Biochemist: The antibody Fv covers a surface of Moraxella spermidine N(1)-acetyltransferase where helices lie beside strands, including one near the N terminus.

The target sequence is MTVTICRTEQKYAEDVQKLYTNPSVFAQTLHLPSQSNDNWKKWLGNIPDNVHSFVAIIKDNDKETVVGNIALRIETNERRKHIGNFVIAVSDEFQGQGIGKALLTTILDLADNWLNLKRVELTVYTDNQKAIALYQKFGFVIEGEHKAFAFRNGEFVNAYTMARIKA

The starting Fv is VH: QVQLQQSGAELVRPGTSVKVSCKASGYTFLDTKAQWIKQRPGQGLEWIGVIFPVFEKSDYNANFKGKATLTADKSSSIVYMQLSSLTSDDSAVYFCARNENLAETFAAYWGQGTTLTVSS VL: DVVMTQTPLSLPVSLGDQASISCSSSQSLLHRNGDTQLHWYLQKPGQSPKLLIYKVSNRASGVPDRFSGSGSGTYFTLKISRVEAEDLGVYFCSQSLRRRTTFGGGTKLEIK

Predicted complex (target, then binder):
């Protein structure tokens, strides 16, 4: 199967909704599991200019399925406009197929080479070893840990803050 | 099916300017980067520059700074290259090319080329 | 700028021969994401270049399996196991590691 990265558009709202309602996906994000399709359509139809959102798509018999999403947000404060942060979600069903790598490659090309960002940052739950390893491969380093960062499956979970500084 | 249609051949005098267009049709990757490549008769390929239309940002080969200007019309899927202060050295075939998707950096789709002849 | 050097500049062959074209780069083409950004194009007479091989060894859609690419770091090879008439033309290697692309000087595959 071939993975294609495209800009997020309103037409992907149903698939994006499915992606974030998958239990393994939403457990790794702060989204609540019951967001409506109309809410997703509204959000995807009104993406702010400082947000760059992309979907990962696979094609099977002329059907496109969204299997991942990444969104890079650029800080708007004049003293912080060299900074971006992102969130990423990949369907559990399609893990290990290089989807996270493709999404991350896309936004880091944009950040480094086209937006000239000095710093890109993220927050990741401390037990997400696979994601942490991927980020470290791309040059992200852990800068801190937030204790009891979120509530997940009846327990509090910690999160790392990670950042990548352009040389 | 992605197709890149370039504007037709140009015969122009030295010192003038010319603007070459490249329109994508079919399923298009309007967000992808567009590149321009020069080929003189019997010569290799020389990269001119790249435009990322969504962000209206360009980068150029140093040899073409001040010579080439890349612009885009995002609503129509057309990218443009303007060449200024033309000399006989600018006589060549000019290709536009586009990436397959945002995750890839190589030129997957190429236009048919536009022949530019600069003669007095 | 990344300099790409191809050898040979001209490669005369008979139909059915094996052919081998080399390309070297002035710096590693390995991207941090693990991909090596070395690509091959074929330009047939009177035509635009056409993508043949991307990221060292991946054949583009519709490219016959007699074409194979290999290499790593700064040295790369394109091989044609049995040359057919439709394979004649000029072959270019290319790098796309960052936003700036450079091409090798080309190798003309022609009948001797």

How should I read the residue names and outcomes?

Structural biologist: Numbering runs sequentially along each chain, not by an antibody scheme. H: and L: mark the heavy and light chains, and residues without a prefix are the target's. All structures and binding effects here are computed by a model, not measured. Each mutant is compared with the template, the best design up to that point.

Biochemist: Take H:F52Y. The phenylalanine, in CDR-H2, rests against W114.

Structural biologist: That is predicted to be severely damaging. The model cannot place the mutant on the target with confidence, so there are no new contacts to read. Tyrosine adds only a hydroxyl, and one possibility is that this snug site has neither room nor a partner for it.

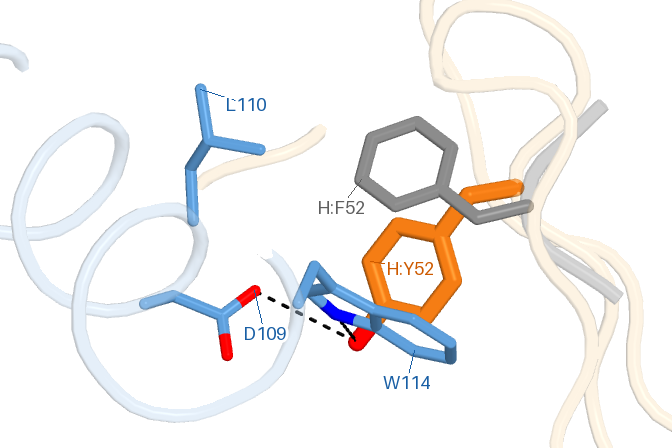
H:F52Y near D109, L110 and W114, with the old side chain in gray, the new one in orange and target residues in blue. Here and below, any dashes link polar atoms that lie close in one sampled model; a bond that most other predictions lack is treated as absent in the text.

Biochemist: What about L:R32L, in CDR-L1? The arginine lies against F138 and hydrogen-bonds to its backbone, close to the like charge of R164.

Structural biologist: The prediction is neutral, so the template stays. Leucine only grazes K137, F138 and R164. Elsewhere, L:R99 gains packing with N113 and H:D31 loses its packing with R7. Relief from charge repulsion may offset the lost hydrogen bond.

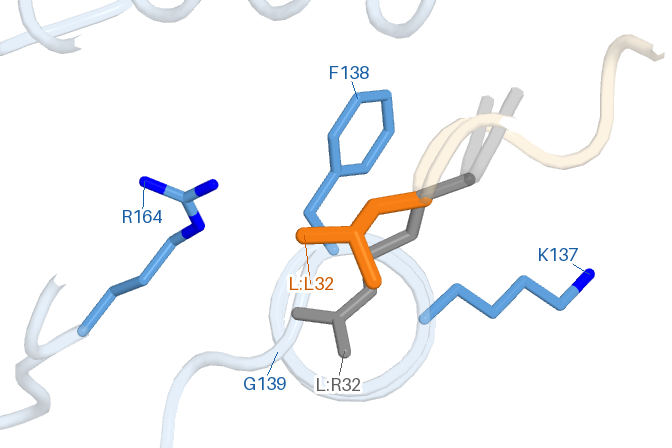
L:R32L beside K137, F138, G139 and R164.

Biochemist: And H:Y27R/H:F52Y? The CDR-H1 tyrosine just brushes C6, while the phenylalanine contacts W114.

Structural biologist: Together they are predicted to be very damaging, and no reliable binding mode emerges. H:F52Y does that alone, so this says little about arginine at H:27.

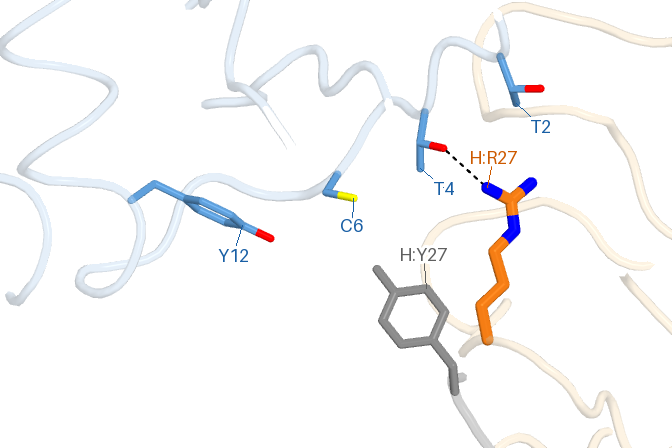
H:Y27R with T2, T4, C6 and Y12.

Biochemist: Consider H:L30I/L:R32A. The leucine, in CDR-H1, has no consistent target contact, and the arginine is the one bonded to the F138 backbone.

Structural biologist: This pair is predicted to be advantageous and becomes the template. Isoleucine also stays clear of the target, alanine hardly reaches K137, F138 or R164, and L:R99 again picks up packing with N113. Removing a positive charge near R164 could help, but leucine does that too without a gain. The smaller side chain or a subtle effect on CDR-H1 might matter, and neither mutation can be credited alone.

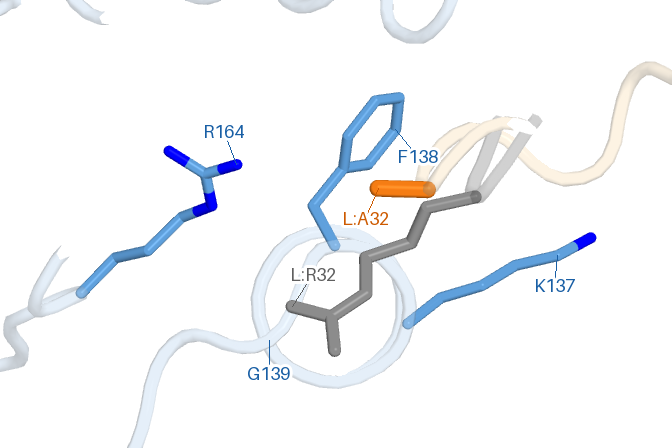
L:R32A beside K137, F138, G139 and R164.

Biochemist: How does H:K57W/L:R99H fare? The CDR-H2 lysine leans on W114. The CDR-L3 arginine contacts N113 and W114 and hydrogen-bonds to the N113 backbone.

Structural biologist: It is predicted to be tolerated, with no gain, and is not kept. Tryptophan touches both W114 and L115, while histidine keeps the arginine's packing without its hydrogen bond. H:F52 gains contact with L110, but H:N101 loses T4 and H:L102 loses C6. Gains and losses may cancel, or both mutations may matter little.

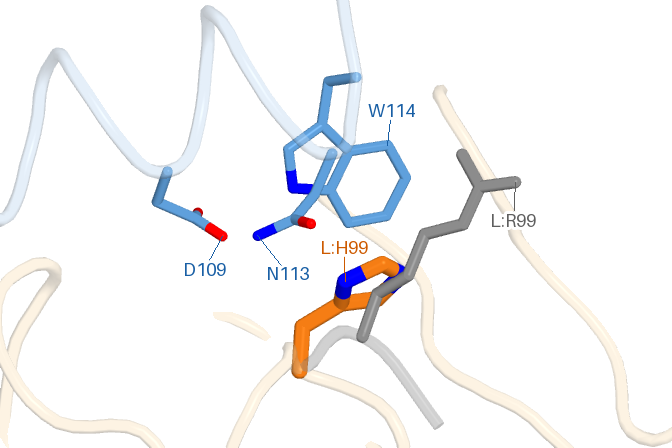
L:R99H with D109, N113 and W114.

Biochemist: H:T32Y changes a CDR-H1 threonine that makes no lasting contact with the target. What happens?

Structural biologist: The predicted effect is strongly damaging, and the model finds no convincing placement. Contacts don't explain it. A large ring may disturb the loop, whose neighboring H:D31 and H:K33 form salt bridges with R7 and D109.

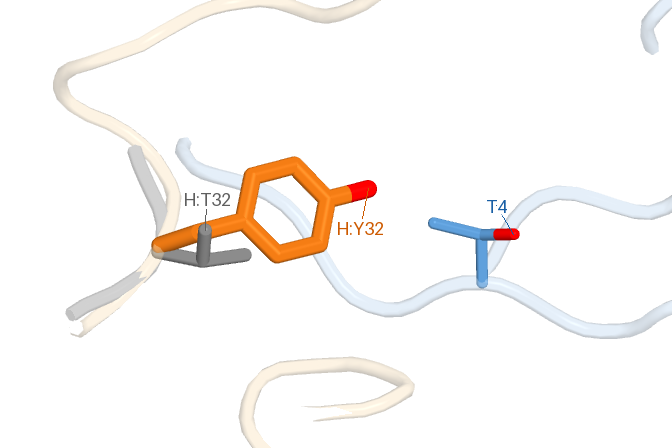
H:T32Y near T4.

Biochemist: Then H:L102K, in CDR-H3, where leucine sits against I5, C6 and F54?

Structural biologist: Lysine is predicted to be damaging. The Fv adopts a different pose, with the lysine against the target's A102 and T105 on a helix. The original patch on the strands is largely nonpolar, so it probably suits leucine and offers little to repay burying a charge.

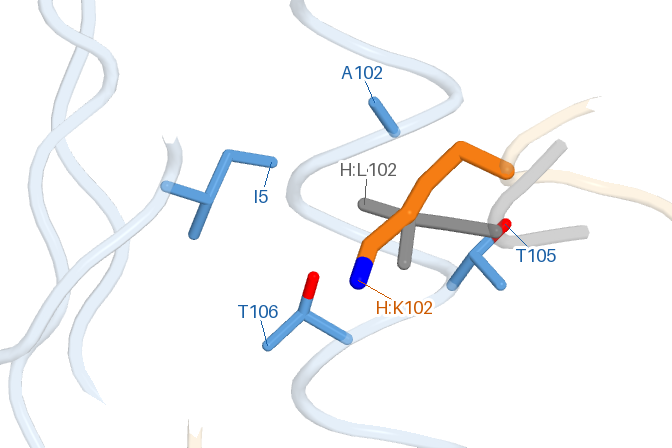
H:L102K with the target's I5, A102, T105 and T106, the old binder laid onto the new pose.

Biochemist: What of L:N33Y? This CDR-L1 asparagine touches K101 and F138 and hydrogen-bonds to T105.

Structural biologist: The model predicts it to be damaging. Tyrosine lies against T105, L108 and F138 and hydrogen-bonds to D112 and the L108 backbone. However, the K101 contact and the bond to T105 disappear, as does a bond from H:N101 to the V3 backbone. The longer side chain may shift the Fv enough to cost more than its new bonds return.

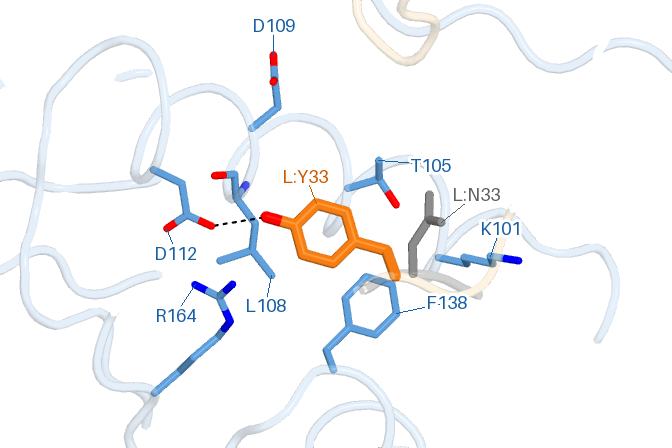
L:N33Y among K101, T105, L108, D109, D112, F138 and R164.

Biochemist: And H:K57F, replacing the lysine that leans on W114?

Structural biologist: Predicted binding is essentially unchanged, and the template keeps its lysine. Phenylalanine contacts W114 and L115, as tryptophan does, and H:F55 gains contact with F54. The position seems permissive, perhaps because either a ring or lysine's hydrocarbon stem can cover this part of W114.

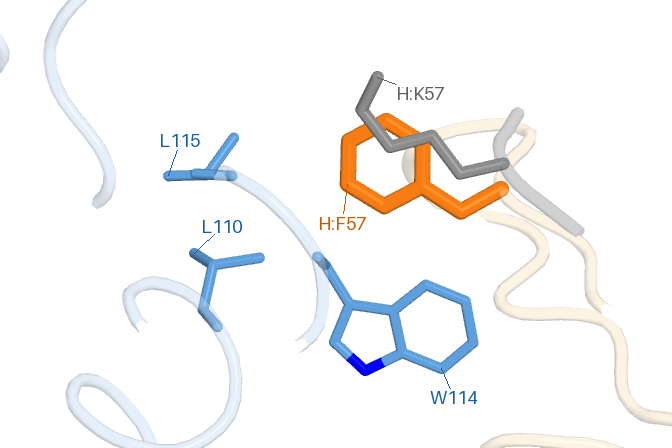
H:K57F with L110, W114 and L115.

Biochemist: Take L:R99M, at the arginine that lies along N113 and W114 and bonds to the N113 backbone.

Structural biologist: Here the prediction is severely damaging. Methionine preserves both packing contacts but loses the hydrogen bond, while L:N33 gains a backbone bond to K101. The lost bond may not be the whole reason, since the histidine mutant lacks it too and is tolerated. A flat, polar group may suit this site better than methionine, though H:K57W could be masking a cost of histidine.

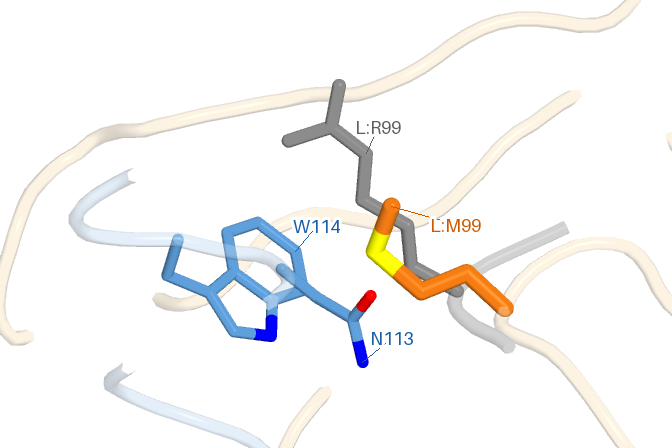
L:R99M beside N113 and W114.

Biochemist: What does H:V50T do? The valine, in CDR-H2, is another residue touching W114.

Structural biologist: It is predicted to be damaging. Threonine still touches W114, and L:N33 again gains the backbone bond to K101. Valine and threonine have nearly the same shape, so the likely cost is a hydroxyl replacing a methyl group against the tryptophan.

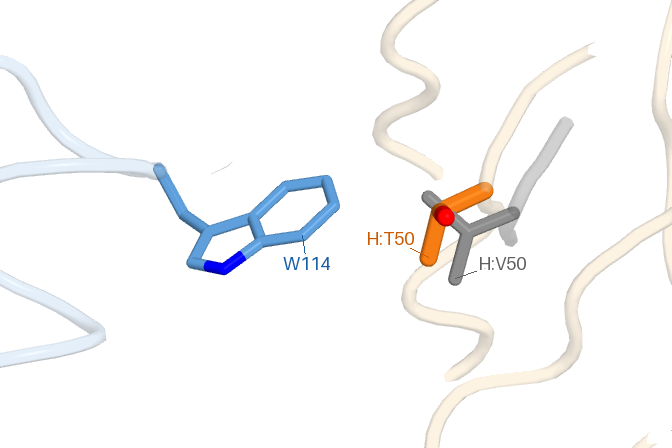
H:V50T against W114.

Biochemist: And H:A107S, at a CDR-H3 alanine with no persistent target contact?

Structural biologist: Serine is predicted to be advantageous and joins the template. It makes no regular contact with the target either, so the contacts leave the gain unexplained. An effect on the loop's conformation is possible.

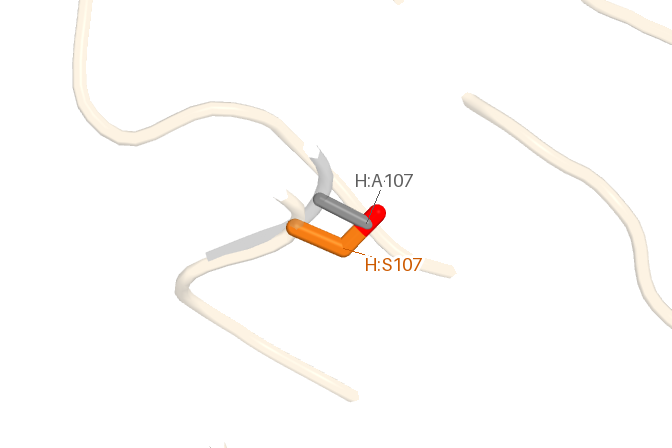
H:A107S, with no target residue close enough to be drawn.

Biochemist: Back at the phenylalanine on W114, how does H:F52M compare?

Structural biologist: A damaging effect is predicted, though a milder one than with tyrosine. Methionine still packs with W114, but a flexible chain probably matches the indole less well than a rigid ring. Taken together, the substitutions suggest a preference for a side chain that is both aromatic and nonpolar.

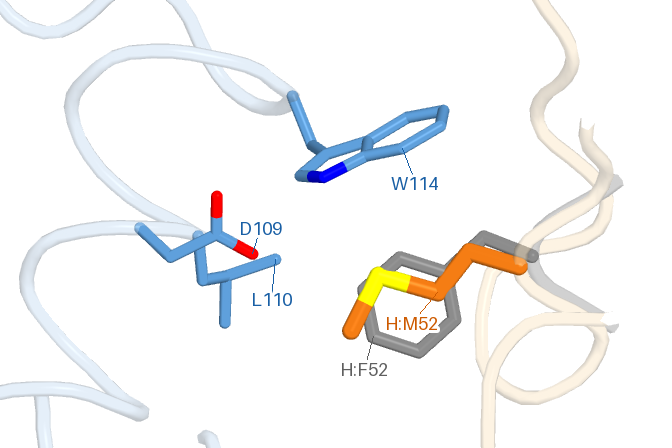
H:F52M near D109, L110 and W114.

Biochemist: What about H:T105F? That CDR-H3 threonine has no stable contact with the target.

Structural biologist: It is predicted to be highly advantageous and is carried into the template. The ring lies against the target's own T105 and D109, and H:N101 gains a hydrogen bond to the I5 backbone. Phenylalanine appears to span a gap to the helix, which may also steady CDR-H3 against the N-terminal strand.

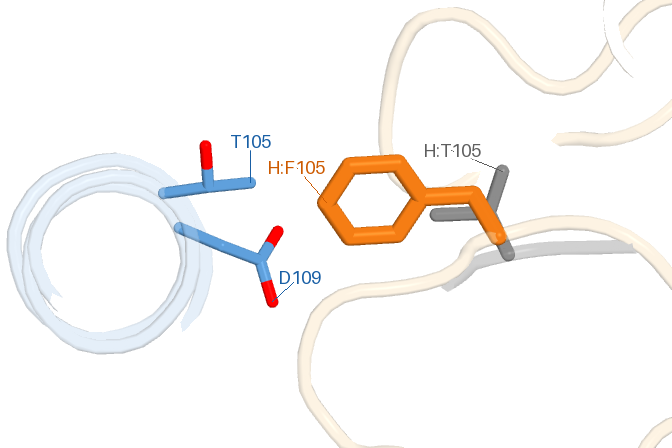
H:T105F with the target's T105 and D109.

Biochemist: And H:F105I, exchanging that ring on T105 and D109 for a branched side chain?

Structural biologist: Isoleucine is predicted to be strongly damaging and is not kept. It has no consistent target contact, and H:N101 loses its bonds to the V3 and I5 backbones. H:D31 gains a bond to the R7 backbone and no longer sits near the like charge of E9, and L:N33 gains packing with T105, but these evidently don't compensate. Hydrophobicity alone seems insufficient: like threonine, isoleucine branches near the backbone and probably lacks the ring's reach.

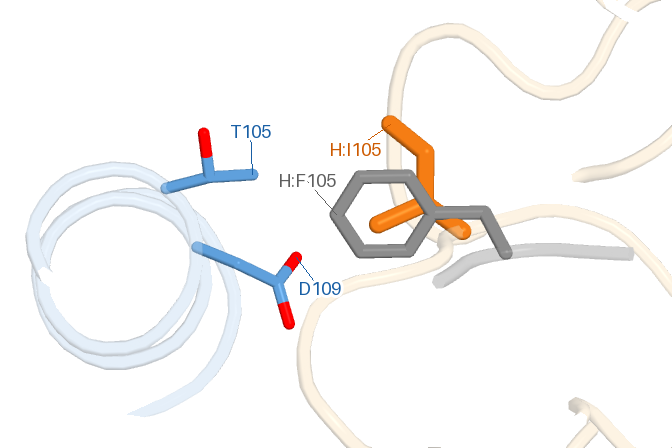
H:F105I with the target's T105 and D109.

Biochemist: Which design is best overall?

Structural biologist: The one carrying H:L30I/H:T105F/H:A107S/L:R32A. It is predicted to bind far better than the starting Fv, and its interface is modelled with confidence.

Its sequence is VH: QVQLQQSGAELVRPGTSVKVSCKASGYTFIDTKAQWIKQRPGQGLEWIGVIFPVFEKSDYNANFKGKATLTADKSSSIVYMQLSSLTSDDSAVYFCARNENLAEFFSAYWGQGTTLTVSS VL: DVVMTQTPLSLPVSLGDQASISCSSSQSLLHANGDTQLHWYLQKPGQSPKLLIYKVSNRASGVPDRFSGSGSGTYFTLKISRVEAEDLGVYFCSQSLRRRTTFGGGTKLEIK

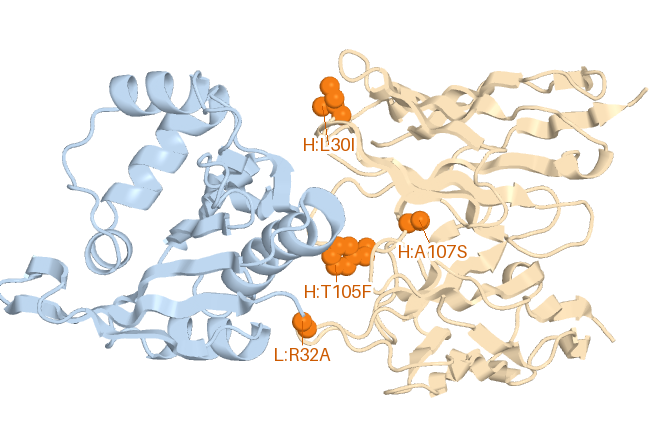
The final complex, with the target in pale blue, the binder in pale orange and side chains that differ from the start as orange spheres.

Biochemist: So what does this target want from a binder?

Structural biologist: Around W114, the predictions favor nonpolar packing from valine at H:50 and phenylalanine at H:52, with arginine at L:99 reaching the N113 backbone. H:57 accepts lysine or an aromatic ring. In CDR-H3, they favor leucine at H:102 on the I5, C6 and F54 patch and phenylalanine at H:105 against the helix, while H:N101 bonds to the strand's backbone. A compact polar residue at L:33 suits the space by K101, T105 and F138.

Salt bridges join H:D31 to R7, H:K33 to D109 and L:D35 to K101, although no mutant tests them directly. The predictions also favor serine at H:107 and the pairing of isoleucine at H:30 with alanine at L:32, for reasons that remain uncertain.

They disfavor hydroxyls at H:50 and H:52, methionine at H:52 or L:99, lysine at H:102, bulky tyrosine at H:32 or L:33, and short branched side chains at H:105.